# Mutations in a minibinder against FliM

The target was the flagellar motor switch protein FliM from *Caulobacter vibrioides*.

Target sequence: MADELDDQAAMAQWASENPPGGGEGVNEFGDFSGGMGGWDDGGGDGASERILNQDEIDSLLGFDLSGDGSDDRTGIRAIINSALVSYERLPMLEIVFDRLVRLMTTSLRNFTSDNVEVSLDNISSIRFGDYLNSIPLPAILAVFRAEELDNYGLLTVDSNLIYSIVDVLLGGRRGTAAMRIEGRPYTTIERVLVQRMIEVVLHDLKSAFEPLHPVSFSLDRLETNPRFAAIARPANAAILVKLRIDMEDRGGRIELLLPYATLEPIRKMLLQQFMGEKFGRDNIWEGHLATELWTTQMEVRAVLDEQQVPLSRVLNMQVGDTLMLNATPDSLVELRAGAIPLTRGRMGRRNHSIAVRAEAPLTPAAKKAVQKLK

Starting binder sequence: SDEELEEIKQRVSELRDKIEQLKERLEEAGDPELLRKLMWEIWELLLEVWKLWIELTKLEEGDPEELDKLAEELQELEEEIRKLFYEVDEMRAG

Computed backbone of the complex, before any changes:
């Protein structure tokens, strides 16, 4: 029961060991060891900014017994920590990831000259520290920067995908098993090839975000040890996107991790198009929706006149009767979609068919209806 | 083989020409749509450089000095292409 506190303390200790590193790991396929961070061991400080860390939560609730890590109230602390990890649904981000999957399928087919299918397995929320501890090794972890957001993300490539990509690009043979080669470090060539695949994925991510907000994603460094990929504090919540890459009888997985702090500058854009009435003036995903709407067909009626007449007149109507319309040969007809008037137009003939030429701009009702659909 | 090496040299020369043409088009570009199109074309050139690098890496024959020179040339082209990509991206954002 009280043992749950030990897990949270371990996560706090882990975070203190992984400050943001220096820049020497930014080579395209250079030094992946992360070797310039050693001095932080002597100067590192796990007691820095912790506004909503466990110690501060305990203090606010009156459980802080200086010395921390005490084995006091686990129930309330666990509830608060669970709430800090709760997934905030960001519906526009889900559309971005659906777009990403389609882009990656095309881009990776081009990159490998092979039949590739990318699918989205899962979007969830996770604590950053729990994620790093969960990564099956060996793997390649790419730290990338979201330039306009001035913050970082993580992209993890599993071992099966690493070897599948290397095999496809260098071997040229199909049906040869992309066998795991246990225990050896990746060669320089293998790391270059995987780095290039990662840059293709980051380029697709840029394109997937473009309708929402232009964001450039640049590769900062590659790591093979999760300790050197600490882009956030362990307690910080992040969105985890799991992608499956199928290449005939092989493939693997890519995982994309975006801390909520990284997304904070655009959080309102991520929410704005999906709350209740989703047809605001902001055109965050207008490209997708407008394309779908413009290919949709709808019934349009050309109405010469509408009159209310007594039911008895209608029931007694006979062949040869005349119904006087409140219209002349020069009158404009109204084009409607259902009950919504679209525009008014003039009847005429074009190419041996009756046609209506629009003579007025769209009505306010039609503009409102289109605006609500955006 | 010597034929494969000469083909790679030809494609490297063609890439240089394409890069120079892109630089000229960039000097005339002020239109955001043209800049976006240029960014896509620059990205495609980067992919071609990577493809040539892979093909060069797979060659088992040829003069080692000449292979090293081509590998250096491809790296230089990649750096130049990346610089162009960032320059166009900044112009489009500004």
């Amino acid at each position: 029961m009280a043992d749950e506190l030990d897990d949270q303390a371990a996560m706090a200790q882990w975070a203190s060991e992984n400050p943001p590193g220096g820049g020497e790991g930014v080579n395209e396929f250079g030094d992946f060891s992360g070797g310039m961070g050693g001095w932080d061991d002597g100067g590192g400080d796990g007691a820095s900014e912790r506004i909503l860390n466990q110690d501060e939560i305990d203090s606010l609730l009156g459980f802080d017994l200086s010395g921390d890590g005490s084995d006091d109230r686990t129930g309330i602390r666990a509830i608060i920590n669970s709430a800090l990890v709760s997934y905030e649904r960001l519906p526009m981000l889900e559309i971005v990831f659906d777009r990403l999957v389609r882009l990656m399928t095309t881009s990776l087919r081009n990159f490998t000259s092979d039949n590739v299918e990318v699918s989205l397995d899962n979007i969830s929320s996770i604590r950053f520290g729990d994620y790093l501890n969960s990564i099956p090794l060996p793997a390649i972890l790419a730290v990338f920067r979201a330039e306009e957001l001035d913050n970082y993300g993580l992209l993890t490539v599993d071992s099966n995908l690493i070897y599948s990509i290397v095999d496809v690009l260098l071997g040229g043979r199909r049906g040869t098993a992309a066998m795991r080669i246990e225990g050896r470090p990746y060669t320089t060539i293998e790391r270059v090839l995987v780095q290039r695949m990662i840059e293709v994925v980051l380029h697709d991510l840029k394109s997937a975000f473009e309708p929402l907000h232009p964001v450039s994603f640049s590769l900062d460094r590659l790591e093979t040890n999760p300790r050197f990929a600490a882009i956030a504090r362990p307690a910080n919540a992040a969105i985890l996107v799991k992608l499956r890459i199928d290449m005939e009888d092989r493939g693997g997985r890519i995982e994309l991790l975006l801390p909520y702090a990284t997304l904070e500058p655009i959080r309102k854009m991520l929410l704005q198009q999906f709350m209740g009435e989703k047809f605001g003036r902001d055109n965050i995903w207008e490209g997708h929706l407008a394309t779908e709407l413009w290919t949709t067909q709808m019934e349009v009626r050309a109405v010469l006149d509408e009159q209310q007449v007594p039911l008895s007149r209608v029931l007694n109507m006979q062949v040869g009767d005349t119904l006087m319309l409140n219209a002349t040969p020069d009158s404009l007809v109204e084009l409607r979609a259902g009950a919504i008037p679209l525009t008014r137009g003039r009847m005429g003939r074009r190419n041996h068919s009756i046609a209506v030429r629009a003579e007025a701009p769209l009505t306010p009702a039609a503009k409102k209806a289109v605006q609500k659909l955006k | 083989s010597d034929e494969e090496l000469e083909e790679i040299k030809q494609r490297v020369s063609e890439l240089r020409d394409k890069i120079e043409q892109l630089k000229e088009r960039l000097e005339e570009a002020g239109d955001p749509e043209l800049l976006r199109k240029l960014m896509w074309e620059i990205w495609e050139l980067l992919l071609e450089v990577w493809k040539l690098w892979i093909e060069l890496t797979k060659l088992e024959e040829g003069d080692p000095e000449e292979l090293d020179k081509l590998a250096e040339e491809l790296q230089e082209l990649e750096e130049e292409i990346r610089k162009l990509f960032y320059e166009v991206d900044e112009m489009r954002a500004g």

All structures here were generated by computer, and every effect on binding was predicted from them rather than measured.

## Step 1: Ala93→Leu

Binder Ala93, near the end of helix 3, had no stable contact with the target. When Ala93→Leu was applied, predicted binding stayed about the same, and the starting sequence remained the working design.

Leu93 only grazed target Glu148, whose charge probably had little to gain from a hydrocarbon side chain. Other contacts shifted without net benefit: binder Tyr86 reached target Ala12 and Gln13, for example, while binder Asp89 lost its hydrogen bond to target Ser216.

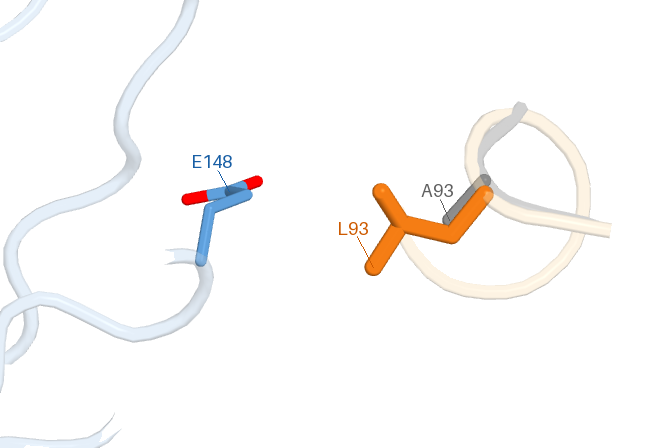
Ala93→Leu with target Glu148, the earlier binder overlaid on the new pose, showing the old side chain in gray, the new one in orange and the target in blue. Only one of the repeated predictions is pictured each time, with dashes for its possible hydrogen bonds; only those that persist from model to model count as bonds in the text.

## Step 2: Ala93→His

The same alanine, with no steady partner, was exchanged for a polar ring. With Ala93→His included, the binder was predicted to track the working design closely, and the mutation was not kept.

His93 rested against target Pro214. Apparently, simply reaching the target from this position was not enough.

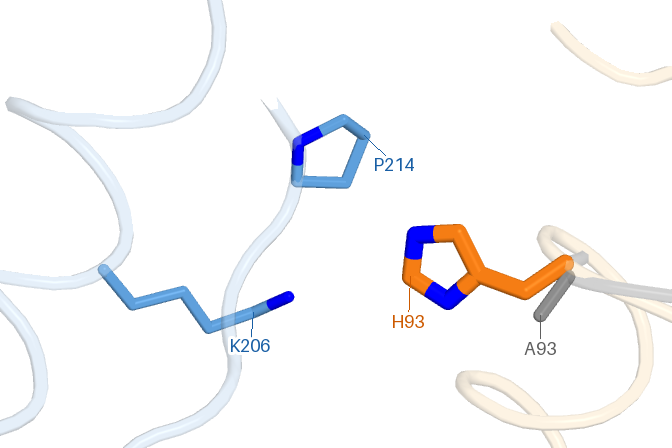
Ala93→His with target Lys206 and Pro214.

## Step 3: Ala93→Arg

The unengaged Ala93 was next given a long, positively charged side chain. Under Ala93→Arg, predicted affinity moved upward, and this variant became the working design.

Arg93 lay against target Glu147 and Glu148, although binder Trp53 lost touch with target Val192. Since neither leucine nor histidine had helped, the likely advantage was a positive charge with enough reach to meet this acidic patch.

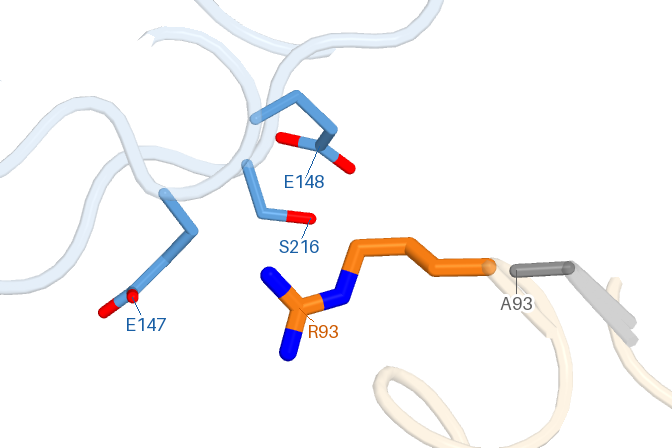
Ala93→Arg with target Glu147, Glu148 and Ser216.

## Step 4: Ile54→Trp/Arg92→Tyr

Binder Ile54, on helix 2, nestled against target Leu169 and Leu193. Binder Arg92, on helix 3, hydrogen-bonded to target Ser216 and sat near the like charge of target Lys206. The Ile54→Trp/Arg92→Tyr variant showed greatly reduced predicted binding and was dropped.

No reliable pose emerged, so new contacts could not be assigned. Tryptophan may have been too bulky for the leucine patch, but its effect could not be separated from the loss of the arginine.

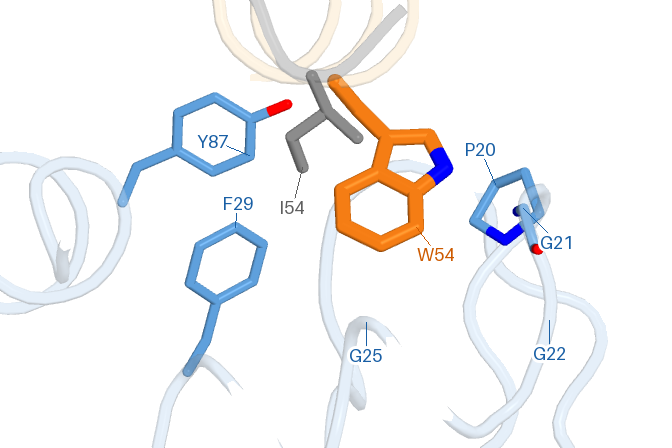
Ile54→Trp with target Pro20, Gly21, Gly22, Gly25, Phe29 and Tyr87, the earlier binder overlaid on the new pose.

## Step 5: Arg82→Gln

Binder Arg82, on helix 3, formed a salt bridge with target Glu199. When Arg82→Gln was applied, modelled binding weakened sharply, so the arginine stayed.

The binder could no longer be placed with confidence. Glutamine is polar but shorter and uncharged, so this single mutation suggested that the charge pair with Glu199 was an important anchor.

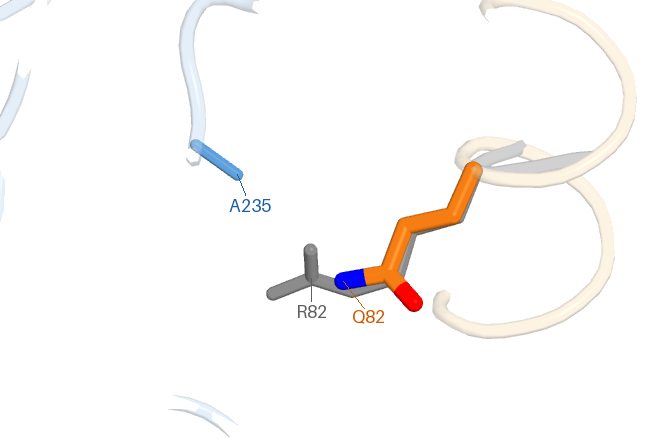
Arg82→Gln with target Ala235, the earlier binder overlaid on the new pose.

## Step 6: Leu47→Tyr/Asp89→Gln

Binder Leu47, on helix 2, brushed target Asn110 and Val200, while binder Asp89, on helix 3, hydrogen-bonded to target Ser216. With Leu47→Tyr/Asp89→Gln included, the binder was predicted to fall far short of the working design, and neither mutation was kept.

Its placement was too uncertain to reveal a cause. Tyrosine might have crowded the interface, or neutralizing position 89 might have removed an attraction to target Lys206, its salt-bridge partner in the starting design.

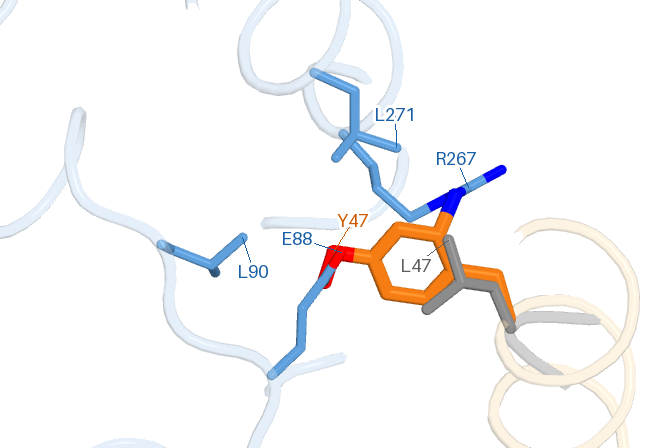
Leu47→Tyr with target Glu88, Leu90, Arg267 and Leu271, the earlier binder overlaid on the new pose.

## Step 7: Met39→Glu/Asp89→Glu

Binder Met39, on helix 2, made only glancing contact with target Lys206, and binder Asp89 still hydrogen-bonded to target Ser216. Under Met39→Glu/Asp89→Glu, computed affinity rose, and both mutations joined Arg93 in the working design.

Each glutamate formed a salt bridge with Lys206, and Glu89 preserved the bond to Ser216. Binder Arg92 traded its own bond to Ser216 for a salt bridge with target Glu210, while binder Lys51 lost a hydrogen bond to target Asn110. Flanking the target lysine with long acidic side chains probably explained the gain, though neither mutation could be credited alone.

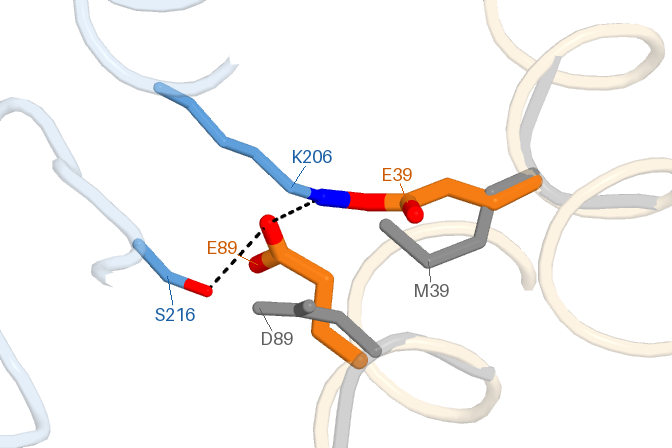
Met39→Glu/Asp89→Glu with target Lys206 and Ser216.

## Step 8: Glu39→Met/Arg82→Tyr

Binder Glu39 and Arg82 were salt-bridged to target Lys206 and Glu199, respectively. The Glu39→Met/Arg82→Tyr variant showed much weaker predicted binding and was set aside.

The model gave no dependable arrangement of the complex. Both mutations removed a complementary charge. Step 5 suggested that losing Arg82 could have been enough, but the return to methionine may also have contributed.

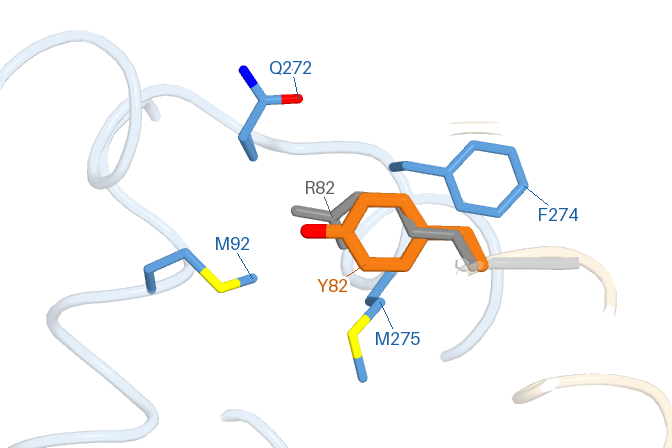
Arg82→Tyr with target Met92, Gln272, Phe274 and Met275, the earlier binder overlaid on the new pose.

## Step 9: Glu39→Phe

Here binder Glu39, paired with target Lys206, was changed alone. When Glu39→Phe was applied, the predicted hold on the target weakened greatly, and the glutamate was retained.

No trustworthy pose was found. Phenylalanine cannot form a salt bridge, but neither could the methionine that earlier designs had tolerated. The rigid ring may have fitted poorly, or position 39 may have become more sensitive once binder Glu89 was present.

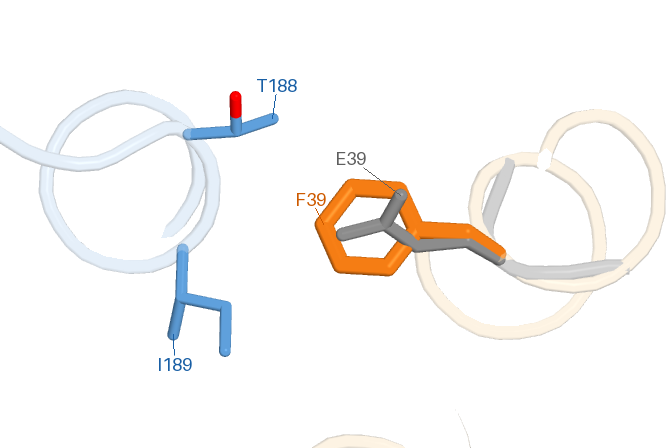
Glu39→Phe with target Thr188 and Ile189, the earlier binder overlaid on the new pose.

## Step 10: Trp43→Ser/Trp50→Glu

On binder helix 2, Trp43 covered target Glu199, Val200 and His203, and Trp50 lay along target Arg196 and Glu199. With Trp43→Ser/Trp50→Glu included, the binder was expected to underperform the working design by a wide margin, so both tryptophans stayed.

The binding mode was left unresolved. Removing the broad rings probably stripped away much of the packing against this target helix, and Glu50 might also have repelled Glu199. The cost of each mutation was not isolated.

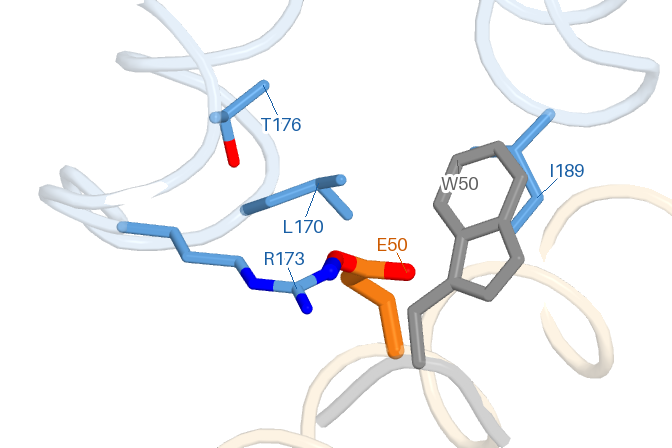
Trp50→Glu with target Leu170, Arg173, Thr176 and Ile189, the earlier binder overlaid on the new pose.

## Step 11: Glu39→Met/Trp50→Tyr

This step replaced binder Glu39, the partner of target Lys206, and put a smaller aromatic ring where binder Trp50 met target Arg196 and Glu199. Under Glu39→Met/Trp50→Tyr, predicted affinity fell steeply, and the working design was unchanged.

The complex was too uncertain to interpret. Tyrosine may have covered too little surface, but the simultaneous loss of Glu39 left open whether it would have been tolerated alone.

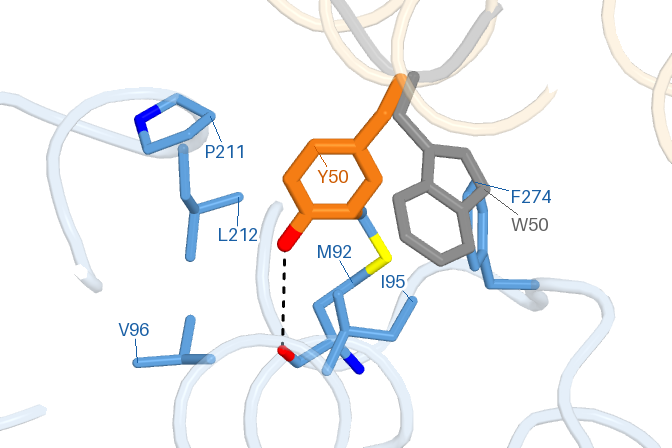
Trp50→Tyr with target Met92, Ile95, Val96, Pro211, Leu212 and Phe274, the earlier binder overlaid on the new pose.

## Step 12: Trp43→His/Thr57→Arg

Binder Trp43 rested on target Glu199, Val200 and His203. Farther along helix 2, binder Thr57 just reached target Leu170 and Ile189. The Trp43→His/Thr57→Arg variant showed far poorer computed binding and was discarded.

It had no convincing docked position. Histidine offers less packing surface than tryptophan, and arginine would have brought a charge to a hydrophobic patch. Either or both could have been responsible.

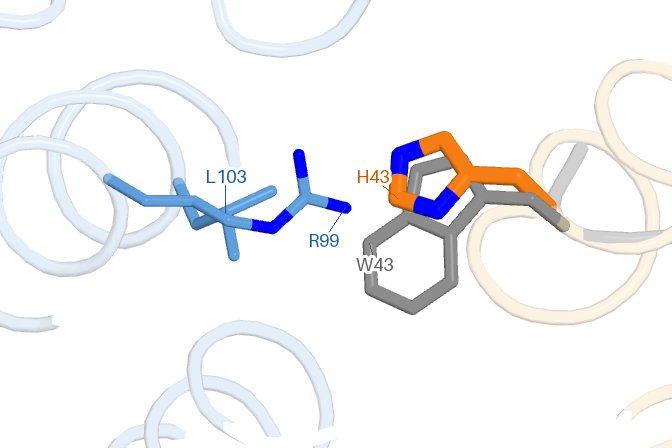
Trp43→His with target Arg99 and Leu103, the earlier binder overlaid on the new pose.

## Step 13: Trp40→Glu/Thr57→Leu

Binder Trp40, on helix 2, leaned against target His203, while binder Thr57 skimmed target Leu170 and Ile189. When Trp40→Glu/Thr57→Leu was applied, predicted binding strengthened, and both mutations entered the working design.

Leu57 settled against Ile189, Glu40 kept only faint contact with His203, and binder Lys51 regained its hydrogen bond to target Asn110. Leucine plausibly suited the hydrophobic patch better than the small, polar threonine, although the gain belonged to the pair. The ring at position 40 appeared dispensable in this combination.

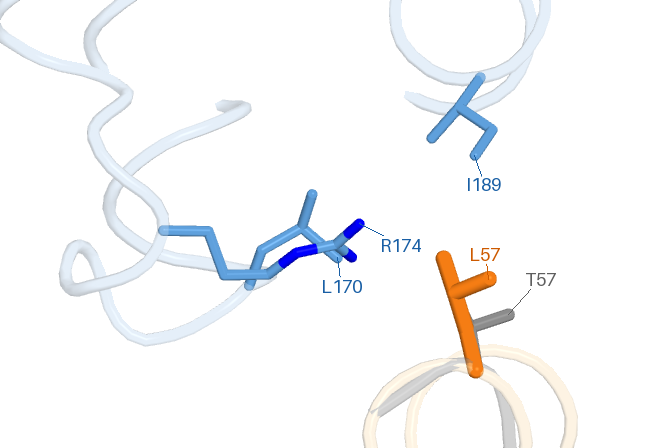
Thr57→Leu with target Leu170, Arg174 and Ile189.

## Step 14: Leu57→Phe/Glu78→Gln

Binder Leu57 sat against target Ile189, and binder Glu78, on helix 3, formed a salt bridge with target Arg196. With Leu57→Phe/Glu78→Gln included, the binder was predicted to trail far behind the working design, and the pair was rejected.

No pose was secure enough to read contacts from. Glutamine would have removed the charge pairing with Arg196, and phenylalanine may have been too large, but their shares of the loss remained unknown.

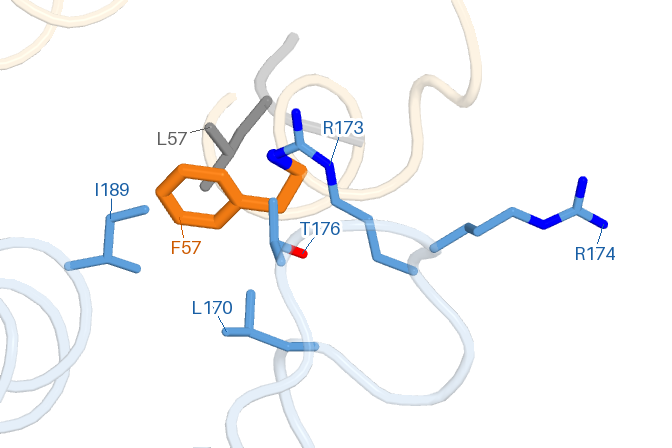
Leu57→Phe with target Leu170, Arg173, Arg174, Thr176 and Ile189.

## The resulting design

The best design was that of step 13, carrying Met39→Glu/Trp40→Glu/Thr57→Leu/Asp89→Glu/Ala93→Arg. It was predicted to bind far better than the starting sequence, and its interface was modelled with confidence.

Final binder sequence: SDEELEEIKQRVSELRDKIEQLKERLEEAGDPELLRKLEEEIWELLLEVWKLWIELLKLEEGDPEELDKLAEELQELEEEIRKLFYEVEEMRRG

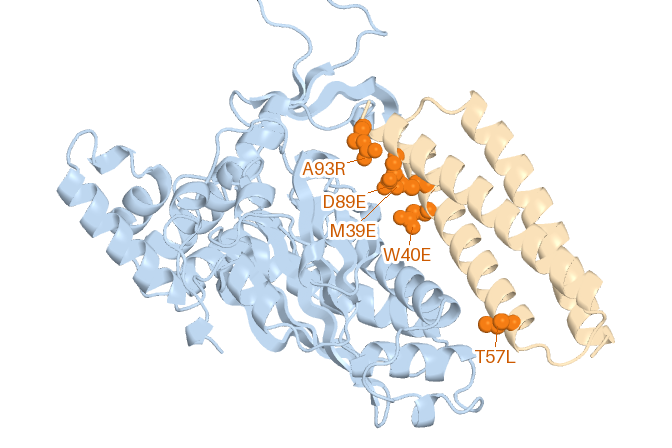
The whole final complex, with the target in pale blue, the binder in pale orange and the side chains that differ from the start as orange spheres.

## What FliM wanted from a binder

On binder helix 2, the predictions favored broad aromatic rings: Trp43 against target Glu199, Val200 and His203, Trp50 against target Phe111, Arg196 and Glu199, and Trp53 against target Ile189, Val192 and Arg196. Medium-sized aliphatic residues suited the neighboring patch, with binder Ile54 on target Leu169 and Leu193, and binder Leu57 on target Ile189. Binder Lys51, Lys58 and Phe85 met target Asn110, Leu170 and His203, respectively, though these positions, like Trp53, were never varied.

Around this packing, the predictions favored complementary charges. Binder Glu39 and Glu89 paired with target Lys206, binder Glu78 with target Arg196, binder Arg82 with target Glu199, and binder Arg92 with target Glu210. In the final model, binder Arg93 formed a salt bridge with target Glu148 and a hydrogen bond to target Ser216. Single mutations gave the clearest support for Glu39, Arg82 and Arg93.

The predictions argued most directly against glutamine at binder position 82 and phenylalanine at 39. With less certainty, because the mutations came in pairs, they also argued against shrinking Trp43 or Trp50, neutralizing positions 78, 89 or 92, placing large rings at 47, 54 or 57, and putting arginine at 57 beside the target's hydrophobic patch.